# Side-chain substitutions in a minibinder against a NifU-family protein

The target was a SUF system FeS assembly protein of the NifU family, from Thermotogales, and the binder was an 83-residue minibinder.

Target sequence, possibly one domain of the protein: MIYSEFIMDYSKLKKFHGKIENAHKVEEGKNLSCGDEVTLYFLFDGDKIVDVKFEGHGCAISQASTNAMIEQIIGKTKEEAMQIMKNAENMMLGKEFDENILGPIVNFYDVKNYPMRVKCFLLPWKTLELALKSEG

Starting binder sequence: GSPEDEFFDEEYYEGSREPLREFFRERGVRDIDSLSDEELRRVYDDLLEKLFDEEDQRRVRRALREDEHIRRFLRRVFRVANQ

Co-folded model of the target and the binder:
């Protein structure tokens, strides 16, 4: 079942919604085929991700993925967040990944069986990749 | 672009490669172009149920009505399964 209790609970989470005043980085992602959108707002302290918030519209999968991503990456370095992102991407693509690095993100595993929903899951992660790779 | 392009991005089918290979093997499909119209439709229906939730199944069926478009879509999925 693609809409697990975990996914449904995370899709309703509100605490990461919103903007960050004077964010150090703002990155927008769009999934043109289904209309899902996300805007990520970041605060950094050097190499550490201190806070992240988001705005946007999307299906339950993209909302849950965004919330779970944010919960996982706050407190991590940019390098650590990129490592989590690559493992999340690998999981969706059927490539090797490290469950210990993913932590709770592993609960999205069954999404890989629904190609149209894979892009919903990956939207926040691809947006994160763009945010962390631009500017260096 | 073709209507099947909306529903196919090869990257997003990568995670389904193994199940898809088994899907086609179980149905004896070795070549999409050798399928009769009836066989084509049956394989199409089965595949949509495997890969799409009900809402997405409706969207795909609405857009891919012609045998020509269905055959092109199935060729692309078949190619991913057998890479």
């Amino acid at each position: 079942m693609i809409y697990s209790e975990f996914i449904m609970d995370y899709s309703k989470l509100k605490k990461f919604h919103g903007k960050i005043e004077n964010a150090h980085k703002v990155e927008e992602g769009k999934n043109l085929s289904c209309g899902d959108e996300v805007t990520l707002y970041f605060l950094f302290d050097g190499d550490k991700i201190v806070d992240v918030k988001f705005e946007g519209h999307g299906c339950a999968i993209s909302q849950a993925s965004t919330n779970a991503m944010i919960e996982q990456i706050i407190g991590k370095t940019k390098e650590e967040a990129m490592q989590i992102m690559k493992n999340a991407e690998n999981m969706m693509l059927g490539k090797e990944f490290d469950e210990n690095i993913l932590g709770p993100i592993v609960n999205f595993y069954d999404v890989k069986n629904y190609p149209m929903r894979v892009k919903c899951f990956l939207l926040p992660w691809k947006t994160l990749e763009l945010a962390l790779k631009s500017e260096g | 672009g073709s209507p099947e392009d909306e529903f196919f991005d090869e990257e997003y089918y990568e995670g389904s490669r193994e199940p898809l290979r088994e899907f086609f093997r179980e149905r004896g499909v070795r070549d999409i172009d050798s399928l009769s119209d009836e066989e084509l439709r049956r394989v199409y229906d089965d595949l949509l149920e495997k890969l799409f939730d009900e809402e997405d199944q409706r969207r795909v069926r609405r857009a891919l009505r012609e045998d020509e478009h269905i055959r092109r879509f199935l060729r692309r999925v078949f190619r991913v399964a057998n890479q």

The site centred on the target's stretch from Lys112 to Leu122, where nonpolar Pro115, Met116 and Val118 lay among positively charged Lys112, Arg117 and Lys119. It also took in a helical segment bearing Glu89, Met92 and Leu93, and loop residues including Tyr3 and Ser33.

All structures and outcomes came from computational prediction, and none was measured. Each trial made one substitution in the incumbent, the best binder so far, and was judged against it.

## Trial 1. p.Ser16Arg

Binder Ser16 lay in a loop. Its contacts were unknown, because the starting design could not be placed reliably on the target. With arginine there, computed binding stayed about level, and the starting design remained the incumbent.

Arg16 hydrogen-bonded to the backbone of target Met92 and Lys112 and rested against Lys112. That brought positive charges together, and their repulsion may have offset the hydrogen bonds.

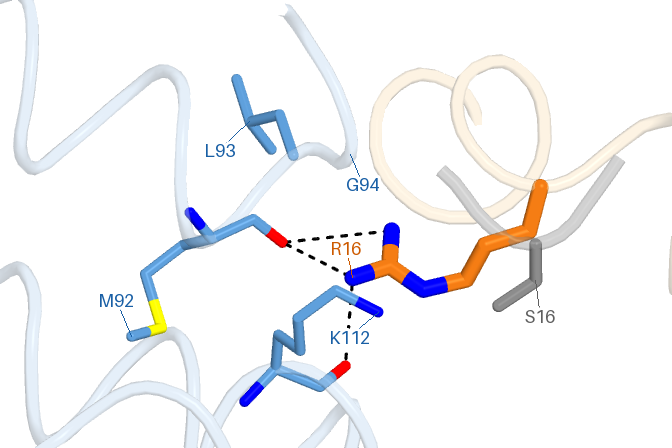
The p.Ser16Arg substitution, with the old binder laid onto the new pose, the old side chain gray, the new one orange, and target Met92, Leu93, Gly94 and Lys112 blue. Only one of the repeated predictions is pictured each time, with dashes for its possible hydrogen bonds; a bond that most other predictions lack is treated as absent in the text.

## Trial 2. p.Arg59Ile

In the binder's fifth helix, Arg59, which had no assignable contacts, became a nonpolar isoleucine. Predicted affinity fell, and the substitution was discarded.

The variant had no dependable placement either, so contacts could not explain the loss. Isoleucine branches close to the backbone and favors helices less than arginine does, which may have contributed.

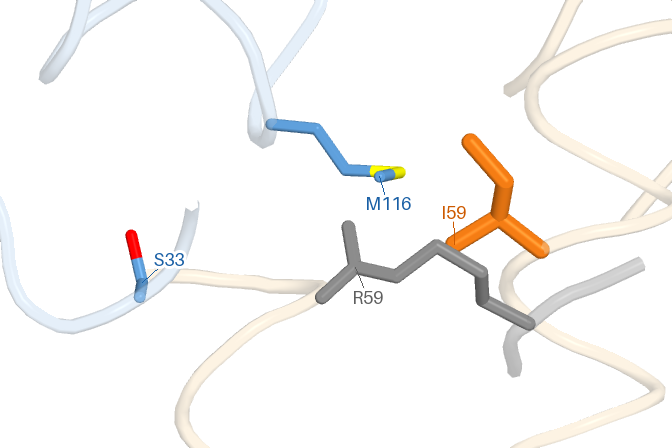
Close-up of p.Arg59Ile with target Ser33 and Met116.

## Trial 3. p.Glu49Arg

This substitution reversed the charge of Glu49, a residue of unknown contacts in the binder's fourth helix. It was predicted to leave binding much as it was, and the incumbent stood.

Arg49 formed no consistent contact with the target, which suggested that the new charge had little to act on there.

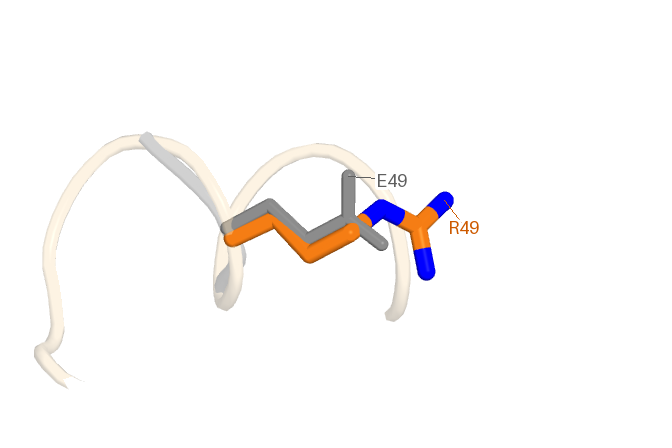
Close-up of p.Glu49Arg, with no target residue near enough to draw.

## Trial 4. p.Glu55Ile

Isoleucine replaced Glu55 in the binder's fifth helix, where the glutamate's partners were likewise undefined. Computed binding went down, so glutamate stayed.

No trustworthy arrangement of the complex emerged to show why. One possibility was that this position preferred a long, polar, helix-compatible side chain to a branched hydrophobic one.

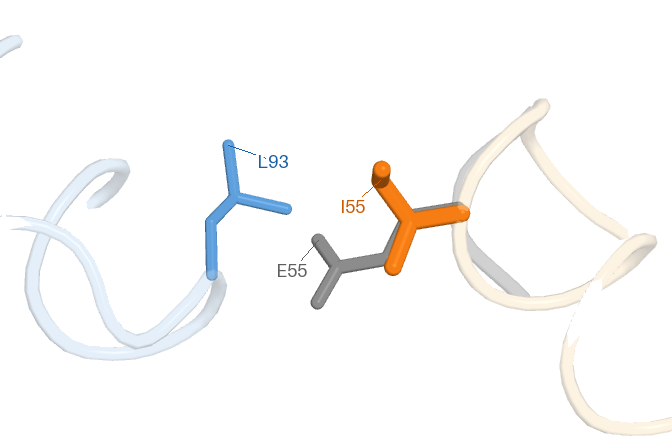
The p.Glu55Ile substitution and target Leu93, with the old binder superimposed on the new pose.

## Trial 5. p.Glu38Asp

Binder Glu38, in the fourth helix and with no known target partner, was shortened by one methylene group while keeping its charge. Predicted affinity hardly moved, and the substitution was not kept.

The binder's placement remained uncertain. The result was consistent with a conservative exchange, but it revealed nothing about the interface.

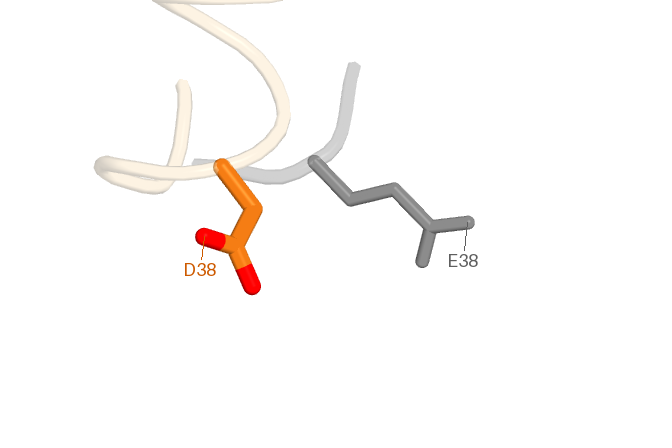
Close-up of p.Glu38Asp, with no target residue within drawing range.

## Trial 6. p.Phe52Tyr

A hydroxyl group was added to the ring of Phe52, in the loop between the binder's fourth and fifth helices. What that ring touched was unresolved. The substitution was predicted to destabilize the complex, and phenylalanine was retained.

Tyr52 could not be assigned contacts either. Burying a hydroxyl without a hydrogen-bond partner is costly, but that explanation remained a conjecture.

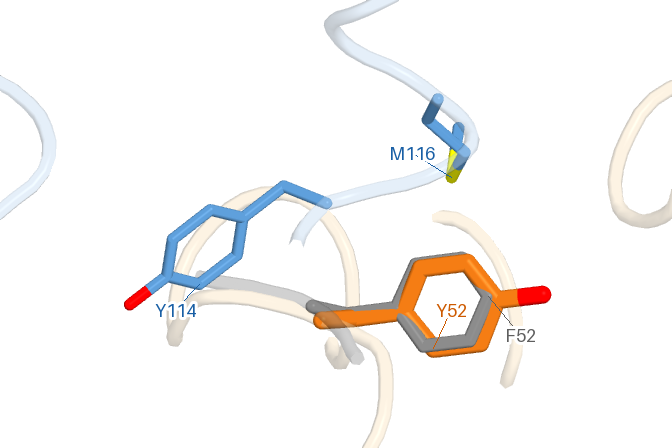
Close-up of p.Phe52Tyr with target Tyr114 and Met116.

## Trial 7. p.Leu51Phe

At the end of the binder's fourth helix, Leu51, also without defined contacts, became a larger, aromatic phenylalanine. Computed binding went up, and the variant became the incumbent.

The binder now had a definable position, in which Phe51 only grazed target Asn113, Tyr114 and Pro115. Such light contact seemed insufficient to explain the gain. The ring may also have improved the binder's own packing and so steadied the surface it offered to the target.

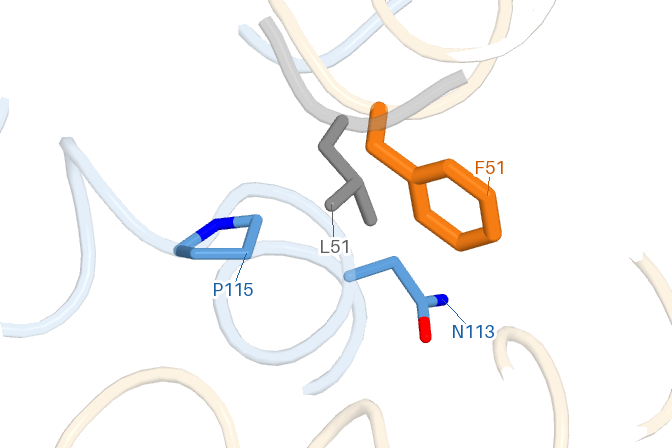
Close-up of p.Leu51Phe with target Asn113 and Pro115.

## Trial 8. p.Tyr13Glu

Tyr13, in the binder's second helix, lay against target Pro115. Exchanging it for glutamate was predicted to weaken binding, and the incumbent kept its tyrosine.

The variant could no longer be positioned with confidence. An aromatic face fits well against a proline ring, whereas a carboxylate prefers water, so the substitution probably removed a nonpolar anchor.

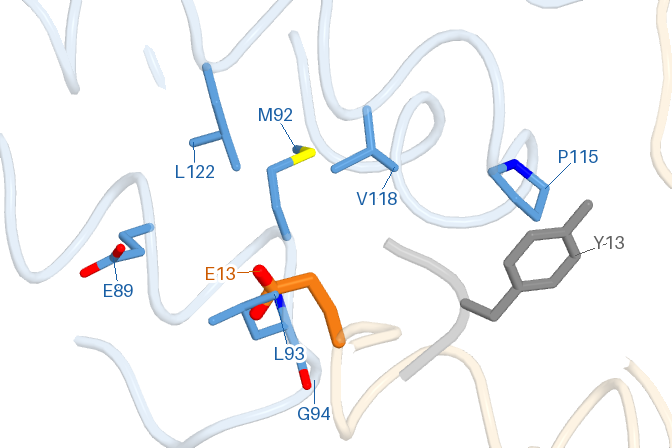
The p.Tyr13Glu variant laid onto the earlier design's pose, with target residues including Met92, Leu93, Pro115 and Val118.

## Trial 9. p.Arg76Met

Arg76, in the binder's sixth helix, had no lasting contact with the target and was changed to an uncharged methionine. Predicted affinity rose, and Met76 joined Phe51 in the incumbent.

Met76 did not engage the target either, but the interface shifted elsewhere. Binder Glu6 now met target Ser33, binder Tyr13 reached target Met116, and binder Arg59 no longer sat near the like charge of target Arg117. The benefit was presumably indirect, arising from an adjustment in the binder's helices or its seating.

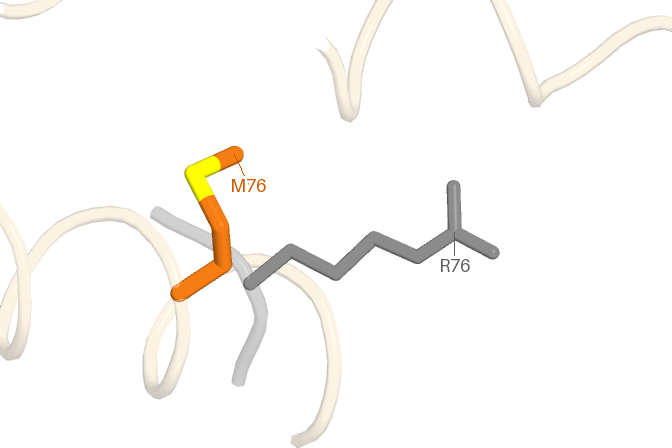
Close-up of p.Arg76Met, with no target residue close enough to appear.

## Trial 10. p.Ser34Asp

Aspartate introduced a negative charge at binder Ser34, a loop residue with no regular target partner. Computed binding was essentially unchanged, and serine stayed.

Asp34 was equally uninvolved. A loop away from the interface could probably accommodate either small polar residue.

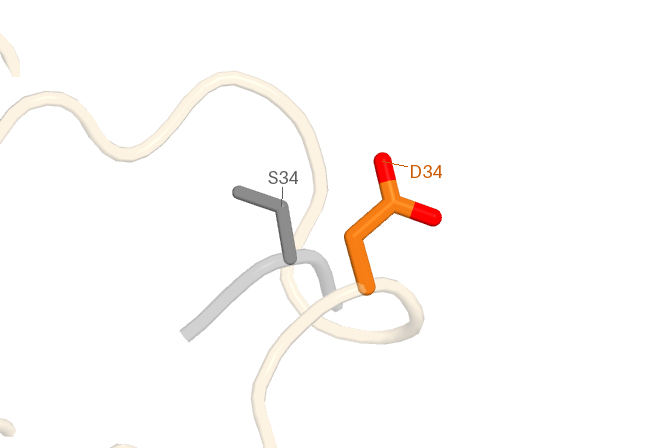
Close-up of p.Ser34Asp, with the target too distant to be drawn.

## Trial 11. p.Ser16Ala

In the incumbent, the binder's loop residue Ser16 brushed target Lys112, Asn113 and Pro115. Alanine removed its hydroxyl group. Predicted affinity rose sharply, and Ala16 was carried forward with Phe51 and Met76.

Ala16 made only glancing contact with target Lys112 and Asn113, so direct contacts did not account for the size of the gain. Alanine may have favored a useful loop conformation or avoided the cost of stripping water from a hydroxyl. Arginine had also removed that hydroxyl in trial 1, without benefit, but it had added bulk and charge beside Lys112 and was tested in a different background.

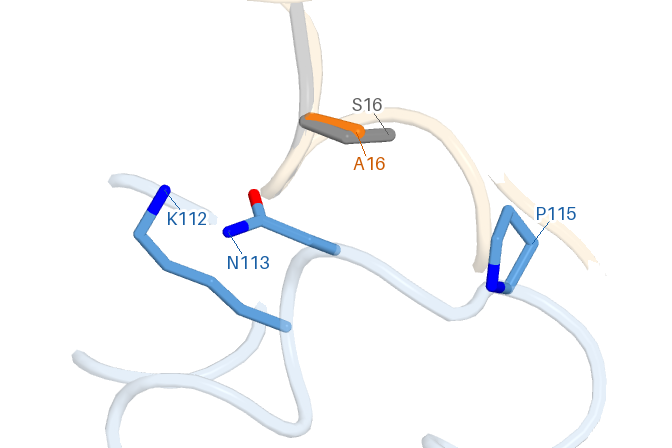
Close-up of p.Ser16Ala with target Lys112, Asn113 and Pro115.

## Trial 12. p.Glu11Asp

Glu11, in the binder's second helix, leaned on target Leu93 and lay near the like charge of target Glu89. When it was shortened to aspartate, computed binding went down, and the substitution was rejected.

Asp11 escaped the close approach to Glu89 but scarcely reached Leu93. The packing supplied by glutamate's extra methylene apparently outweighed the repulsion. Aspartate's lower helix propensity may have added to the loss.

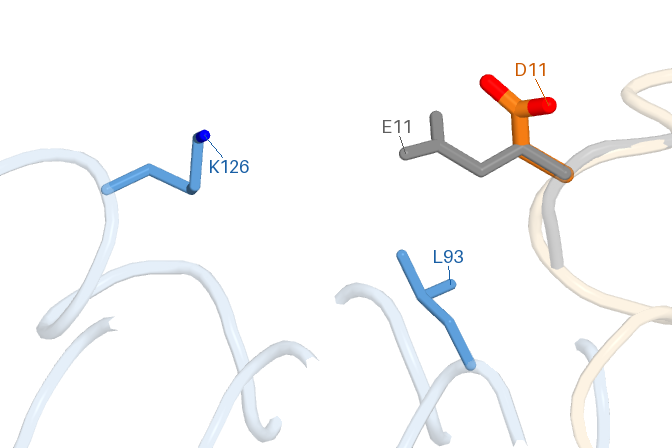
Close-up of p.Glu11Asp with target Leu93 and Lys126.

## Trial 13. p.Tyr12Ala

Binder Tyr12, in the same helix, spread across target Pro115, Val118 and Lys119. Cutting it back to alanine was predicted neither to strengthen nor to weaken binding appreciably, and the incumbent stood.

Ala12 only skimmed Pro115 and Val118. Binder Glu6 lost its contact with target Ser33, as did binder Tyr13 with target Met116. In exchange, binder Asp9 formed a salt bridge with target Lys119, and binder Asp53 settled against target Tyr3. These gains may have compensated for the missing ring, showing how a residue with extensive contacts could still be replaceable.

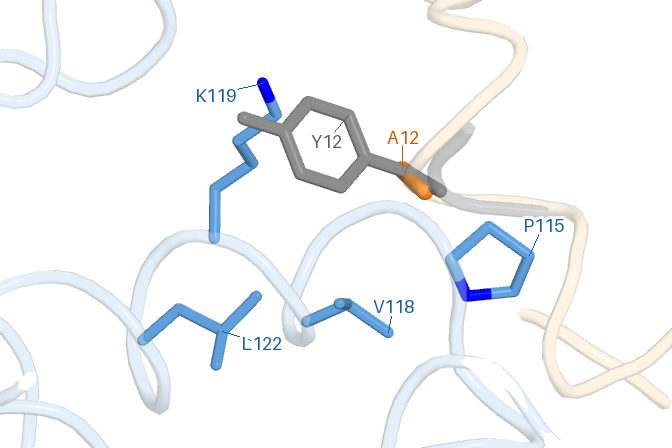
Close-up of p.Tyr12Ala with target Pro115, Val118, Lys119 and Leu122.

## Trial 14. p.Glu55Arg

Binder Glu55, in the fifth helix, was in marginal contact with target Arg117 and was itself changed to arginine. Predicted affinity held roughly steady, and glutamate was retained.

Arg55 placed its positive charge near Arg117 with no evident penalty, perhaps because water screened two flexible side chains at the rim of the interface. Together with the loss for isoleucine in the starting design, this suggested that polarity or helix preference mattered more here than the sign of the charge.

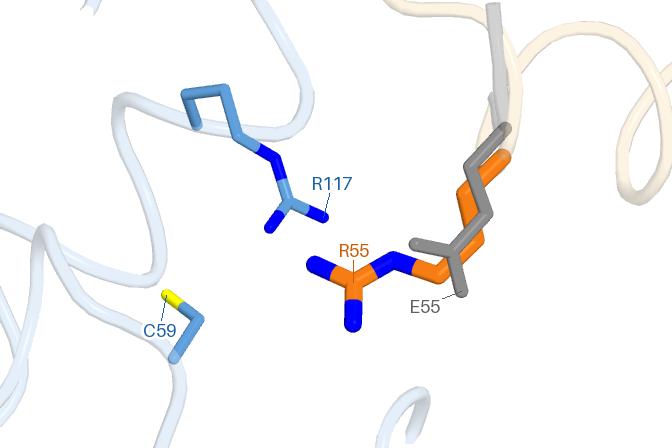
Close-up of p.Glu55Arg with target Cys59 and Arg117.

## Trial 15. p.Glu14Met

Methionine replaced Glu14, which sat in the binder's second helix and lightly touched target Leu93 and Gly94. The predicted stability of the complex stayed about the same, so the substitution was not adopted.

Met14 did pack against Leu93, a chemically suitable partner. The added contact may have been too exposed to repay the cost of restraining a flexible side chain.

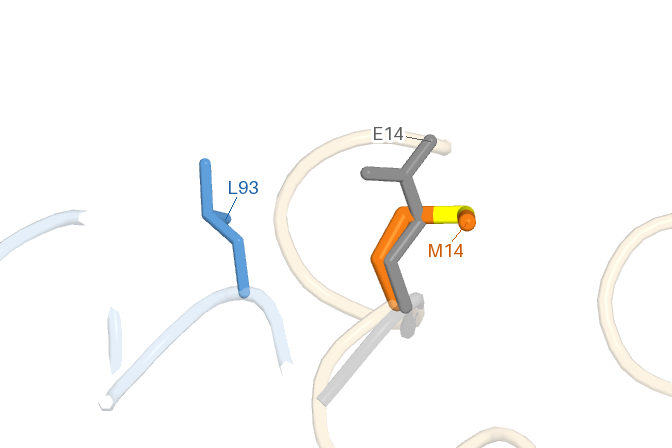
Close-up of p.Glu14Met with target Leu93.

## Trial 16. p.Tyr12Leu

The ring of binder Tyr12, resting on target Pro115, Val118 and Lys119, was exchanged for the smaller aliphatic side chain of leucine. Computed binding showed no clear change, and tyrosine remained.

Leu12 kept the packing against Val118 and Lys119 but not Pro115. As with alanine, binder Asp53 gained packing against target Tyr3, while binder Glu6 and Tyr13 lost theirs against target Ser33 and Met116, respectively. The interface again seemed able to adjust to the absence of an aromatic ring at this position.

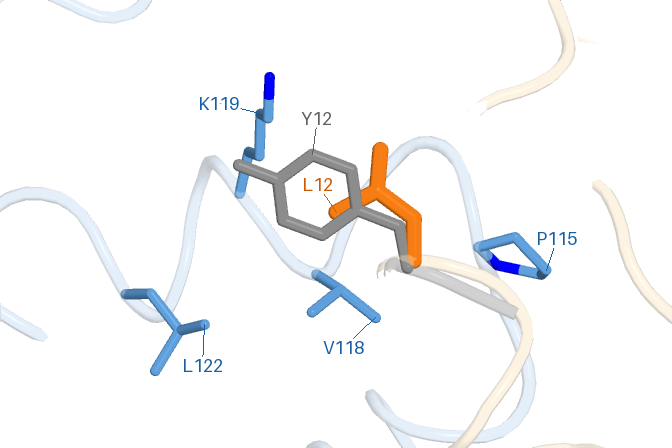
Close-up of p.Tyr12Leu with target Pro115, Val118, Lys119 and Leu122.

## Trial 17. p.Tyr13Met

Binder Tyr13 by now lay against both Pro115 and Met116 of the target. Methionine offered a flexible, nonpolar chain in its place. The substitution was predicted to weaken binding greatly and was discarded.

Met13 held on to Pro115 but lost Met116. Binder Glu6 and Glu11 also lost their packing against target Ser33 and Leu93, respectively, although binder Tyr12 reached target Leu122. Since both glutamate and methionine had lowered predicted affinity here, hydrophobicity alone appeared insufficient. The broad, rigid ring probably helped to seat this whole part of the binder.

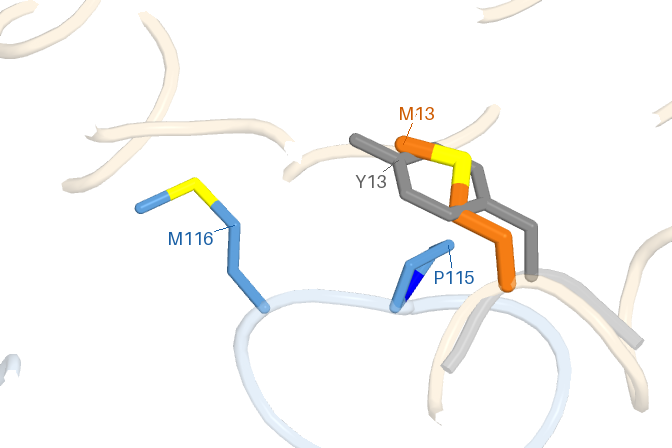
Close-up of p.Tyr13Met with target Pro115 and Met116.

## Trial 18. p.Tyr12Pro

Proline was placed in the binder's second helix at Tyr12, whose side chain covered target Pro115, Val118 and Lys119. Predicted affinity fell, and the incumbent was unchanged.

Pro12 still packed against Pro115 and Lys119, and binder Asp9 gained a salt bridge to Lys119, but binder Tyr13 lost target Met116. Alanine and leucine had been tolerated despite losing that same contact, so the likelier cause was the backbone. Proline lacks an amide hydrogen and restricts backbone geometry, and it may have distorted the helix carrying Tyr13.

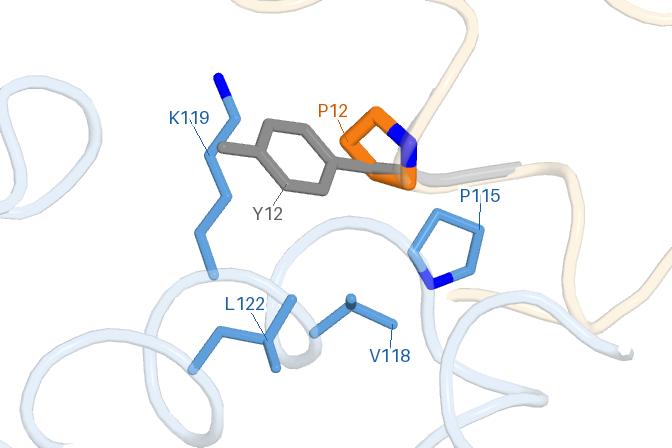
Close-up of p.Tyr12Pro with target Pro115, Val118, Lys119 and Leu122.

## The final design and what the target favored

The best design was the incumbent from trial 11, carrying p.Ser16Ala, p.Leu51Phe and p.Arg76Met. Its computed binding was far above that of the starting design, and its interface was predicted with confidence.

Final binder sequence: GSPEDEFFDEEYYEGAREPLREFFRERGVRDIDSLSDEELRRVYDDLLEKFFDEEDQRRVRRALREDEHIRRFLRMVFRVANQ

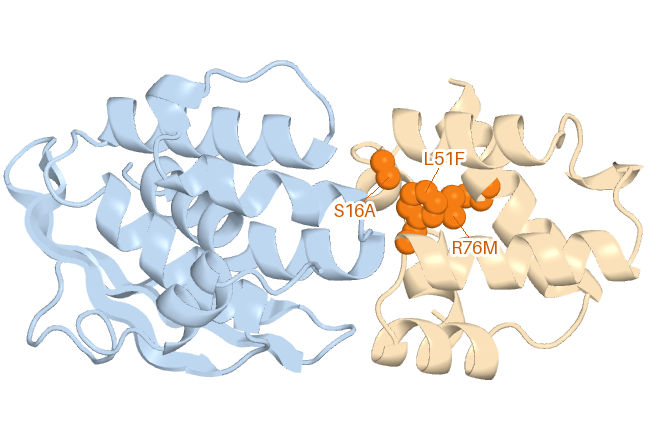
The whole final complex, with the target pale blue, the binder pale orange, and the side chains from p.Ser16Ala, p.Leu51Phe and p.Arg76Met as orange spheres.

The predictions favored a binder that covered the target's nonpolar Pro115 and Met116 with aromatic rings. Binder Tyr13 touched both and had the strongest evidence as an anchor, while binder Phe7 and Phe52 also lay against Met116. Binder Tyr12 extended the cover to target Val118 and Lys119, although alanine or leucine served about as well.

Around that centre, the modelled interface used acidic side chains and the backbone. Binder Asp53 and Asp56 formed salt bridges with target Arg117, with Asp53 also hydrogen-bonding to target Tyr3 and Asp56 resting on Met116. Binder Glu6 met target Ser33, and the backbone of binder Gly15 hydrogen-bonded to target Lys112. None of these binder positions was varied, so their importance was inferred from the structure alone. At binder position 11, the preference was for glutamate, which was long enough to pack against target Leu93.

The predictions also favored alanine at binder position 16, phenylalanine at 51 and methionine at 76. All touched the target lightly at most and probably acted by supporting the binding surface. The changes to avoid, on the same computed evidence, were removing the ring at 13, putting proline at 12 and shortening Glu11. Isoleucine at 55 or 59 and tyrosine at 52 were also disfavored, though they were tested only before the binder had a reliable placement.